Designing a minibinder against isopentenyldiphosphate isomerase

A tyrosine, next to last in its chain, marks one edge of a site on isopentenyldiphosphate isomerase from Gallaecimonas. From its ring, the surface runs across strands rich in leucine and phenylalanine to a charged loop. The binder is a helical protein of 78 residues. None of these designs has been made or assayed: all structures and outcomes are computed predictions.

Target sequence: MHEEWMVEVDDRDQPLGRVLRSTFPFGEKIHRTTFIFVLSDDNQLCVQTRATSKGYCPGLRDLAAGGVVDWQESYLSCAQRELAEELGLEGKLTLLGKFLHKSQGNYSFGVAYGCRHNGPVNPQDDEVTSFEWLALDELLQSPGPAFTPDSLDAFHRFKGFLPYL

Starting binder: GIIEEIRKEYDKVSEVAHKILDIDPDNMEEIKVLAPALAGLNKLLRDVKKGKYTDEEAEKILKAILDDPDVKKIMEEY

Computed backbone of the complex, before any changes:
């Protein structure tokens, strides 16, 4: 089991200290996350399905790539790392905004980015079981069921900017 | 030309936004101002590339985005 360190923050996103991920009380204390919306030039959004073995939202779908910000990692560095790890991509990230999210088991500042990419993605681990390209126009009318609460929250906040990336 | 000017201004605003995220993470209000400005500059860049505007029209829109008092205040601080 590898030791992963993350950052705990207060409600102003000020660092309080590093914390072992294995001991972090998700949903009670605040951590940092990133979200990367990946769109093709014809405005299809890359949607990922989480492995059924995941602790958080097993088998649900994410509207964005992303993850937990490590200790001493910037939001941008985290977003670049997660994009490479989850989708095998390198690309220019456009900042969309920052928000505070709270749902069952998740209390975090999120920073959302957009990224244009055409062609296949190449997941680098088993934590994403599949991906699909869905038309943004259809998602804007209704995303449908089975999306994680945090990626859906980010999507609703920033969806108006996605077509113009 | 106008495309290079828009890209240059975009890069300046983006650099400041990421600096704020790194140096002073409690500045959520500044990010709420700068992220929409970045979105507006992206939209302008795409519209210009599609031929929607003359150079004069594009320059006017570019200035309007950058001359927003809140955007100007933040950019002058950083």
């Amino acid at each position: 089991m590898h030791e992963e360190w993350m950052v705990e923050v207060d409600d102003r996103d000020q660092p309080l200290g590093r914390v072992l991920r294995s001991t972090f009380p998700f949903g009670e204390k605040i951590h940092r996350t990133t979200f990367i919306f990946v769109l093709s030039d014809d405005n299809q959004l890359c949607v990922q399905t989480r492995a059924t073995s995941k602790g958080y939202c097993p088998g649900l779908r994410d509207l964005a790539a992303g993850g937990v910000v490590d200790w001493q990692e910037s939001y941008l560095s985290c977003a670049q790392r997660e994009l490479a790890e989850e989708l095998g991509l390198e690309g220019k990230l456009t900042l969309l905004g920052k928000f505070l999210h709270k749902s069952q088991g998740n209390y975090s500042f999120g920073v959302a980015y957009g990224c244009r990419h055409n062609g296949p993605v190449n997941p680098q681990d088993d934590e994403v079981t599949s991906f699909e390209w869905l038309a943004l126009d259809e998602l804007l009318q209704s995303p449908g069921p089975a999306f994680t609460p945090d990626s859906l929250d980010a999507f609703h906040r920033f969806k108006g900017f996605l077509p113009y990336l | 030309g106008i495309i290079e000017e828009i890209r240059k201004e975009y890069d300046k605003v983006s650099e400041v936004a990421h600096k704020i995220l790194d140096i002073d993470p409690d500045n959520m209000e500044e990010i709420k101002v700068l992220a929409p400005a970045l979105a507006g500059l992206n939209k302008l860049l795409r519209d210009v590339k599609k031929g929607k505007y003359t150079d004069e029209e594009a320059e006017k829109i570019l200035k309007a985005i950058l001359d927003d008092p809140d955007v100007k205040k933040i950019m002058e601080e950083y």

Each mutant is built on and compared with the current lead, the best design so far.

Q: What does Ala35Met do in the binder's second helix?

A: The mutant scores far below the starting design. Alanine rests against the target's Leu96, whereas with methionine the binder cannot be placed reliably. The longer side chain probably lacks room between helix and strand.

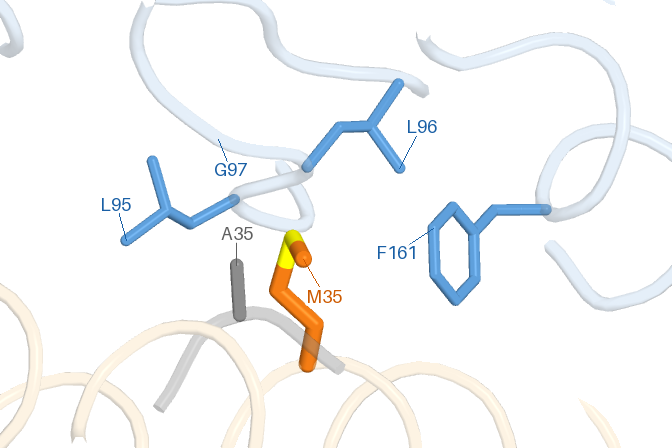
Ala35Met near target Leu96 and Phe161, with the old side chain gray, the new one orange and target residues blue. Here and below, any dashes link polar atoms that lie close in one sampled model; the text goes by what most predictions agree on, which may be fewer bonds.

Q: How about Met28Leu with Pro36Lys, both in the second helix?

A: This pair scores above the starting design and becomes the current lead. Residue 28 keeps the target's Lys98 and trades Phe99 for Phe109, while residue 36 has no lasting contact either way. Binder Asn42 gains target Tyr164, but binder Tyr10 and Ala35 lose Thr94 and Leu96, respectively. Removing proline may steady the helix, though neither mutation is isolated.

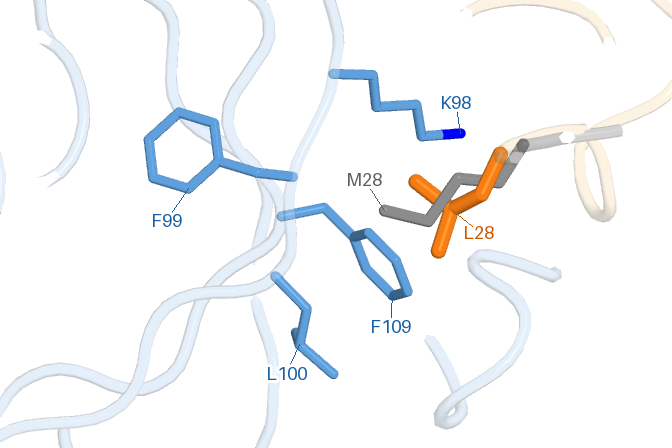
Met28Leu beside target Lys98, Phe99 and Phe109.

Q: What follows from Pro25Gly, in the loop between the first two helices?

A: It scores above the current lead and is carried forward. Proline lies against target Asp13, Gln14 and Pro15, with a backbone hydrogen bond to Lys98. Glycine instead bonds backbone to backbone with Asp13, and binder Asp24 gains packing on target Pro15 and a salt bridge with Arg32. Flexibility seems to let the loop settle, although binder Asp11 loses its salt bridge to target Lys92.

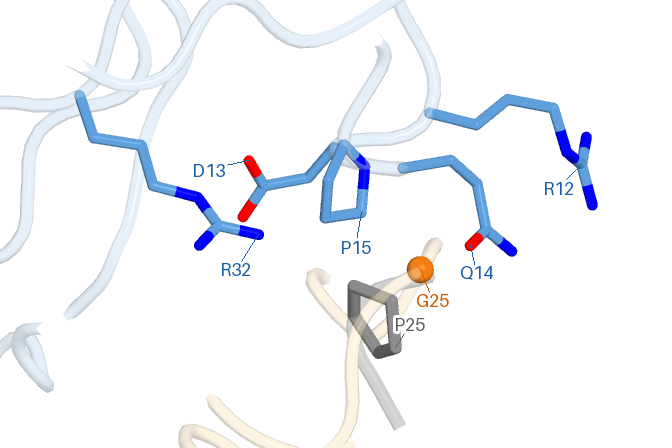
Pro25Gly with target Asp13, Gln14, Pro15 and Arg32.

Q: Where do Ala17Gly, Arg46Leu and Lys49Glu together leave the design?

A: The mutant scores above the current lead, and all three are kept. In the second helix, Leu46 retains contact with target Tyr164 while removing a positive charge near target Arg116, which plausibly relieves repulsion. Residue 17, in the first helix, still only grazes target Leu95, and residue 49 has no steady partner. Binder Tyr10 and Asp11 recover their polar contacts, and Ile31 reaches target Leu95. No single mutation can claim the gain.

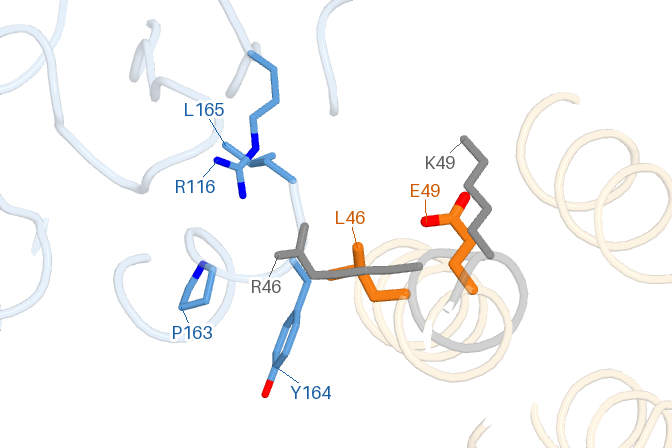
Arg46Leu and Lys49Glu with target Arg116 and Tyr164.

Q: What if Leu28Met restores the original side chain?

A: The two designs score about level, so leucine stays. Methionine keeps target Lys98 and Phe109 and adds Phe99, so either flexible hydrophobic side chain appears to suit this aromatic patch. That hints that Pro36Lys drives the earlier gain, though the background has since changed.

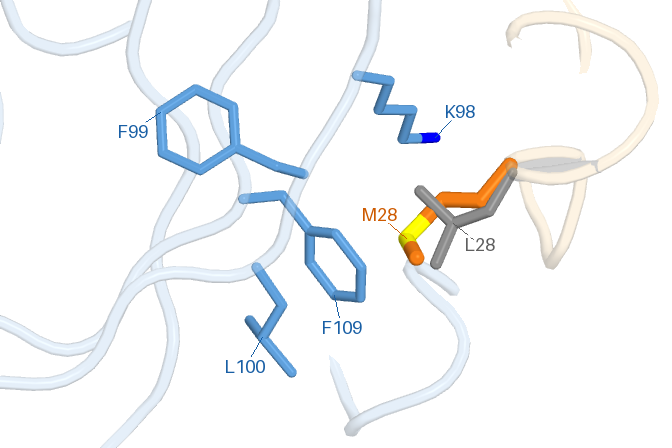
Leu28Met against target Lys98, Phe99 and Phe109.

Q: How do Tyr10Trp in the first helix and Lys43Val in the second fare?

A: They score on a par with the current lead and are not adopted. Tryptophan replaces a hydrogen bond to target Thr94 with packing on Lys92 and Thr94, perhaps an even exchange. Valine touches target Tyr164 as lysine does, while binder Asn42 loses that ring.

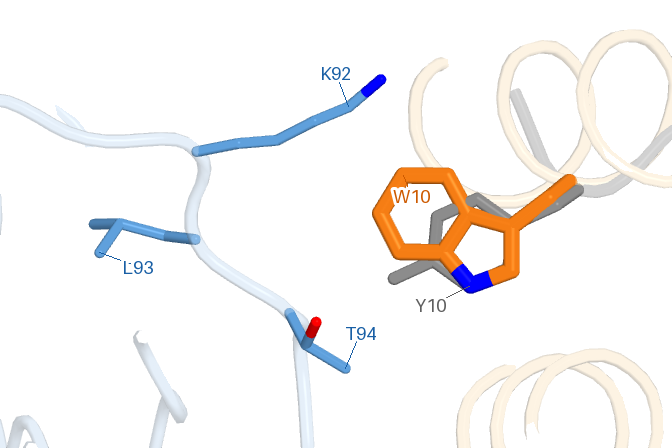
Tyr10Trp beside target Lys92 and Thr94.

Q: What does an aromatic ring do at position 28, through Leu28Phe?

A: The mutant scores below the current lead. Phenylalanine touches the same target residues as methionine, but binder Gly25 switches its hydrogen bond from target Asp13 to Gln14, and binder Asp26 and Ala35 stop packing against Arg12 and Leu96. The rigid ring may nudge its neighbors out of place.

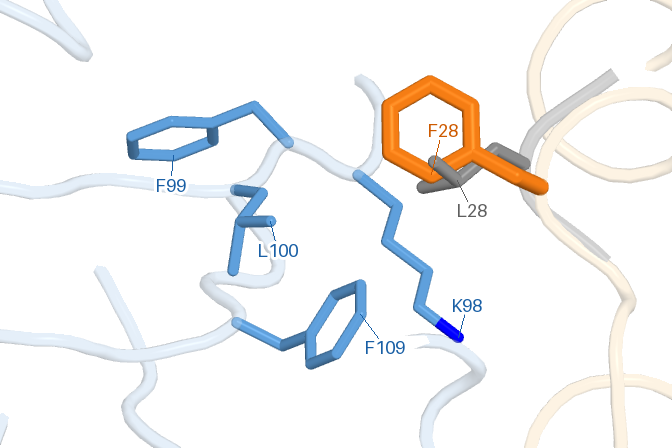
Leu28Phe among target Lys98, Phe99 and Phe109.

Q: And Ala39Arg, midway along the second helix?

A: It scores about the same, and alanine remains. Both side chains lie against target Phe161, although binder Ala35 loses Leu96 in the mutant. Arginine's hydrocarbon stem may supply the contact while its charge stays in water.

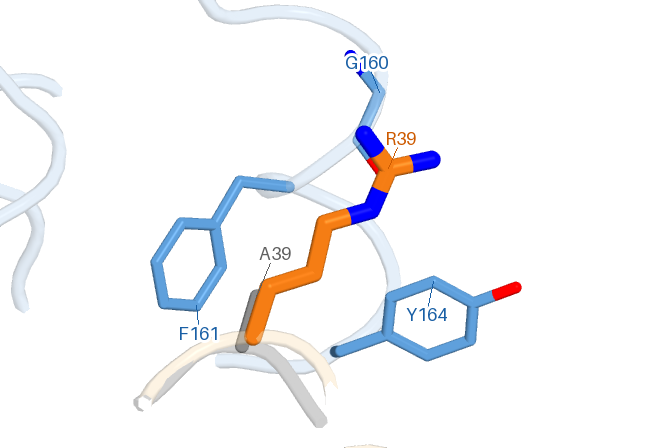
Ala39Arg near target Phe161 and Tyr164.

Q: What comes of pairing Leu28Ala with Ile31Met, early in the second helix?

A: The result scores far below the current lead, and the binder sits differently. Ala28 leaves target Lys98 and Phe109 and merely brushes Arg12 and Gln14. Where Ile31 covers target Leu95, Gly97 and Lys98, methionine keeps only Lys98. Lost hydrophobic fit on the strands is a likely cause, from either mutation or both.

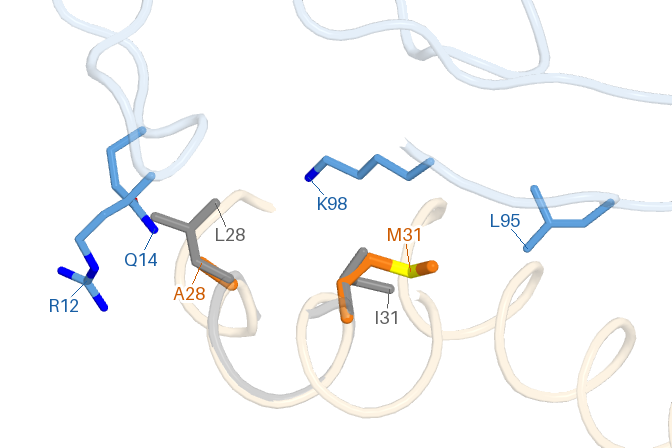
Leu28Ala and Ile31Met, with the old binder laid onto the new pose, near target Arg12, Gln14, Leu95 and Lys98.

Q: How does Ile31His fare alongside Leu46Val?

A: This mutant scores far below the current lead. Histidine keeps target Lys98 but gives up Leu95 and Gly97, while valine still meets Tyr164. The binder shifts: its His18 gains target Leu95, and its Tyr10, Asp11 and Ala35 lose their contacts. A polar ring may be poorly suited to this nonpolar stretch of strand.

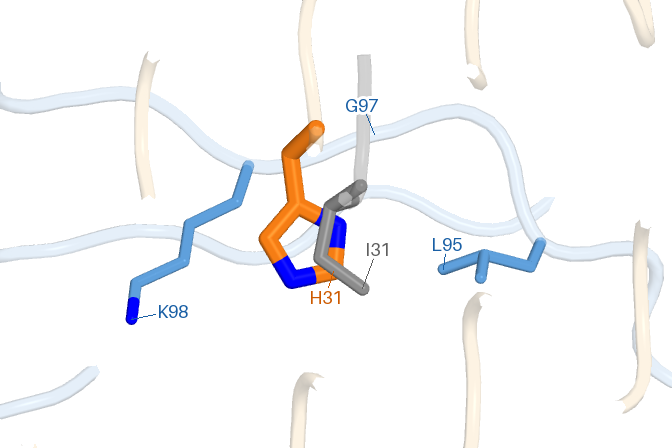
Ile31His with target Leu95, Gly97 and Lys98.

Q: What does Leu46Val do alone?

A: It scores roughly even with the current lead, which keeps leucine. Valine holds target Tyr164, and binder Leu38 takes over from Ile31 on target Leu95. The polar contacts of binder Tyr10 and Asp11 disappear at no evident cost. This points to Ile31His as the main liability in the previous mutant.

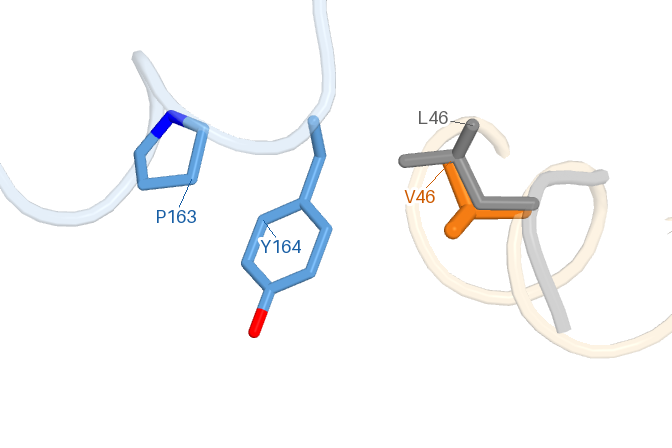
Leu46Val beside target Pro163 and Tyr164.

Q: What happens when Leu28Phe is combined with Leu46Arg?

A: Together they score below the current lead. Phenylalanine again adds target Phe99, while binder Ile31 loses Lys98. Arginine trades packing on target Tyr164 for a hydrogen bond to the Leu165 backbone, and brings its charge near Arg116. Since Leu28Phe alone also scores below, any cost of that repulsion remains uncertain.

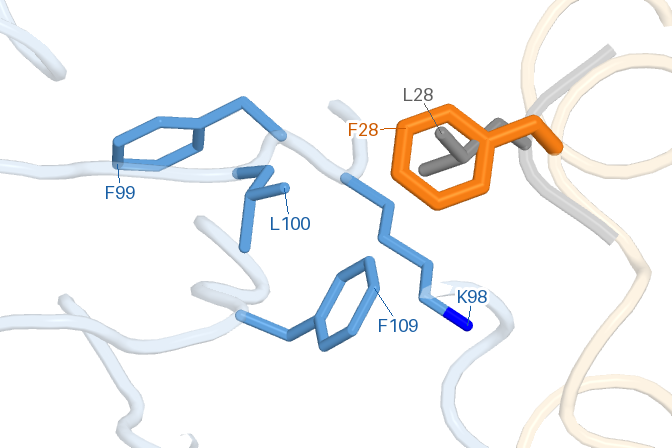
Leu28Phe with target Lys98, Phe99, Leu100 and Phe109.

Q: What about Thr54Ser and Asp55Glu, where a loop enters the third helix?

A: The mutant scores level with the current lead and is set aside. Neither position engages the target steadily before or after, and both mutations preserve the side chain's chemistry.

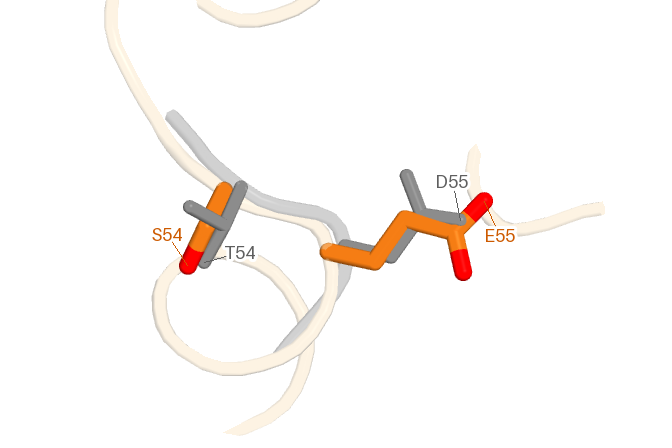
Thr54Ser and Asp55Glu, with no target residue near enough to draw.

Q: How does the design respond to Asp24Ile with Leu46Ile?

A: It scores far below the current lead. Ile24 loses both target Pro15 and the salt bridge with Arg32, and binder Gly25 loses its bond to Asp13. Ile46 still lies against target Tyr164, so removing the loop's carboxylate is the likelier cause, though it is not tested alone.

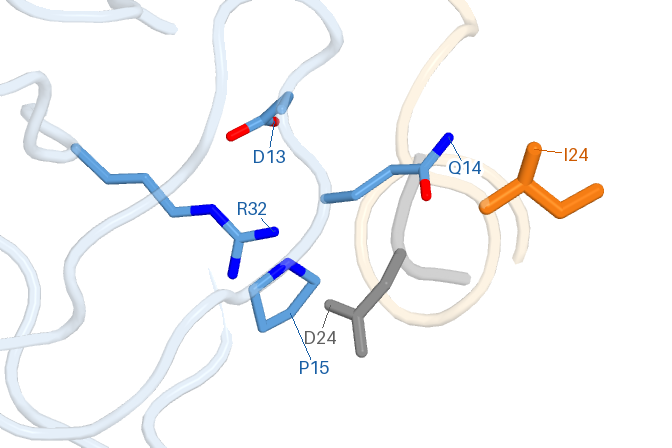
Asp24Ile near target Asp13, Pro15 and Arg32.

Q: What do His18Trp, Ala35Gly and Lys43Asn do together?

A: They score far below the current lead, and no dependable arrangement emerges. In the lead, His18 of the first helix touches target Leu76 and Tyr113, Ala35 touches Leu96, and Lys43 touches Tyr164. Tryptophan could crowd the interface, and glycine or asparagine could loosen the second helix, but these effects cannot be separated.

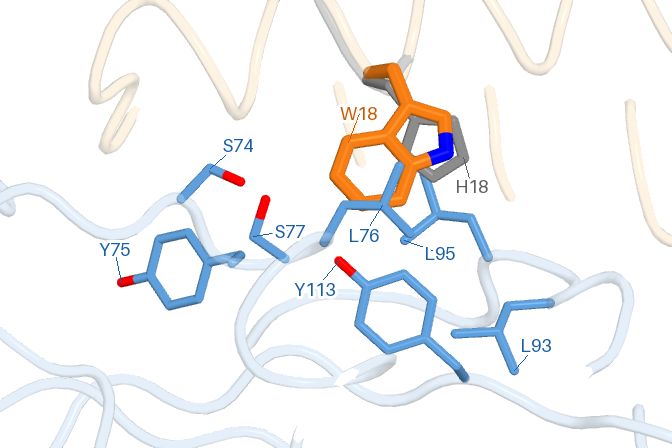
His18Trp, laid onto the earlier design's pose, near target Leu76, Leu95 and Tyr113.

Q: Where does the combination of Asp26Ala, Leu38Val and Leu46Phe land?

A: It scores far below the current lead, and contacts at the mutated positions do not explain why. Ala26 keeps its backbone bond and packing with target Arg12, Val38 skims Thr94 as well as Leu95, and Phe46 stays on Tyr164. The cost may lie elsewhere: binder Asp24 loses its salt bridge, Gly25 its backbone bond, and Ile31 its contact with target Leu95.

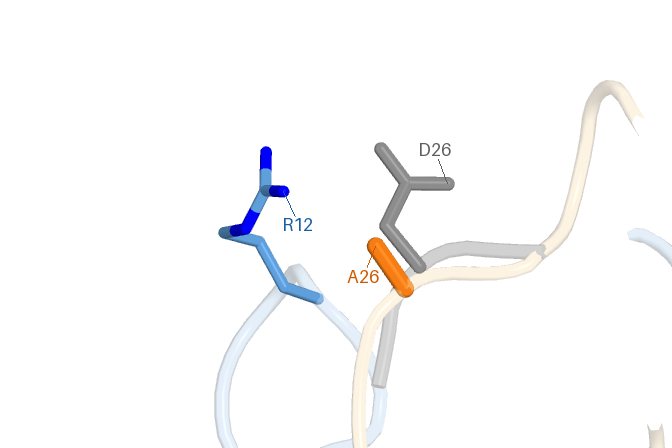
Asp26Ala beside target Arg12.

Q: What is the effect of Tyr10Pro?

A: The mutant scores far below the current lead, with no trustworthy placement of the binder. Proline cannot make tyrosine's hydrogen bond to target Thr94, but the tryptophan mutant also lacks it and scores level. More probably, proline disrupts the first helix.

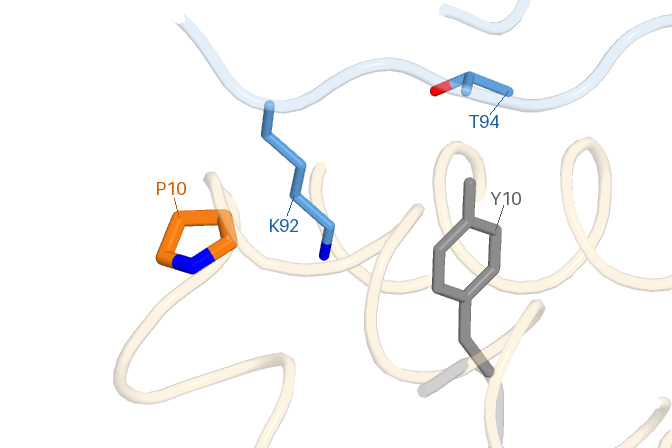
Tyr10Pro, laid onto the earlier design's pose, beside target Lys92 and Thr94.

The best design overall carries Ala17Gly, Pro25Gly, Met28Leu, Pro36Lys, Arg46Leu and Lys49Glu. It scores far above the start, and its interface is predicted with confidence.

Final binder: GIIEEIRKEYDKVSEVGHKILDIDGDNLEEIKVLAKALAGLNKLLLDVEKGKYTDEEAEKILKAILDDPDVKKIMEEY

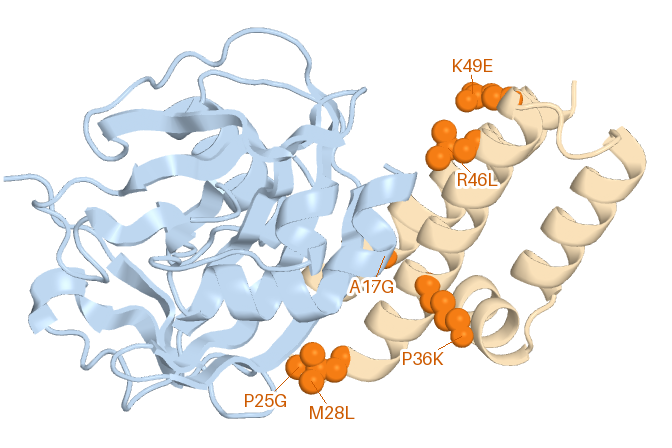
The final complex, with the target pale blue, the binder pale orange and side chains that differ from the start as orange spheres.

Against this target, the predictions favor closely fitted hydrophobic side chains over the strands. Binder Leu21 covers target Leu95 and Val111, Ile31 spans Leu95, Gly97 and Lys98, and a small Ala35 faces Leu96. Position 28 suits leucine or methionine against target Lys98 and Phe109, while binder His18 meets Leu76 and Tyr113.

In the binder's loop, they favor aspartate at 24 opposite target Arg32 and glycine at 25, with the backbones of 25 and 26 bonded to target Asp13 and Arg12. Binder positions 42, 43 and 46 gather around target Tyr164, with leucine or valine serving at 46. Position 39 tolerates arginine, and the polar contacts at 10 and 11 appear dispensable.

The predictions argue against methionine at 35, phenylalanine at 28 and proline in the first helix. Less directly, they warn against a polar ring at 31 and against losing the negative charge at 24.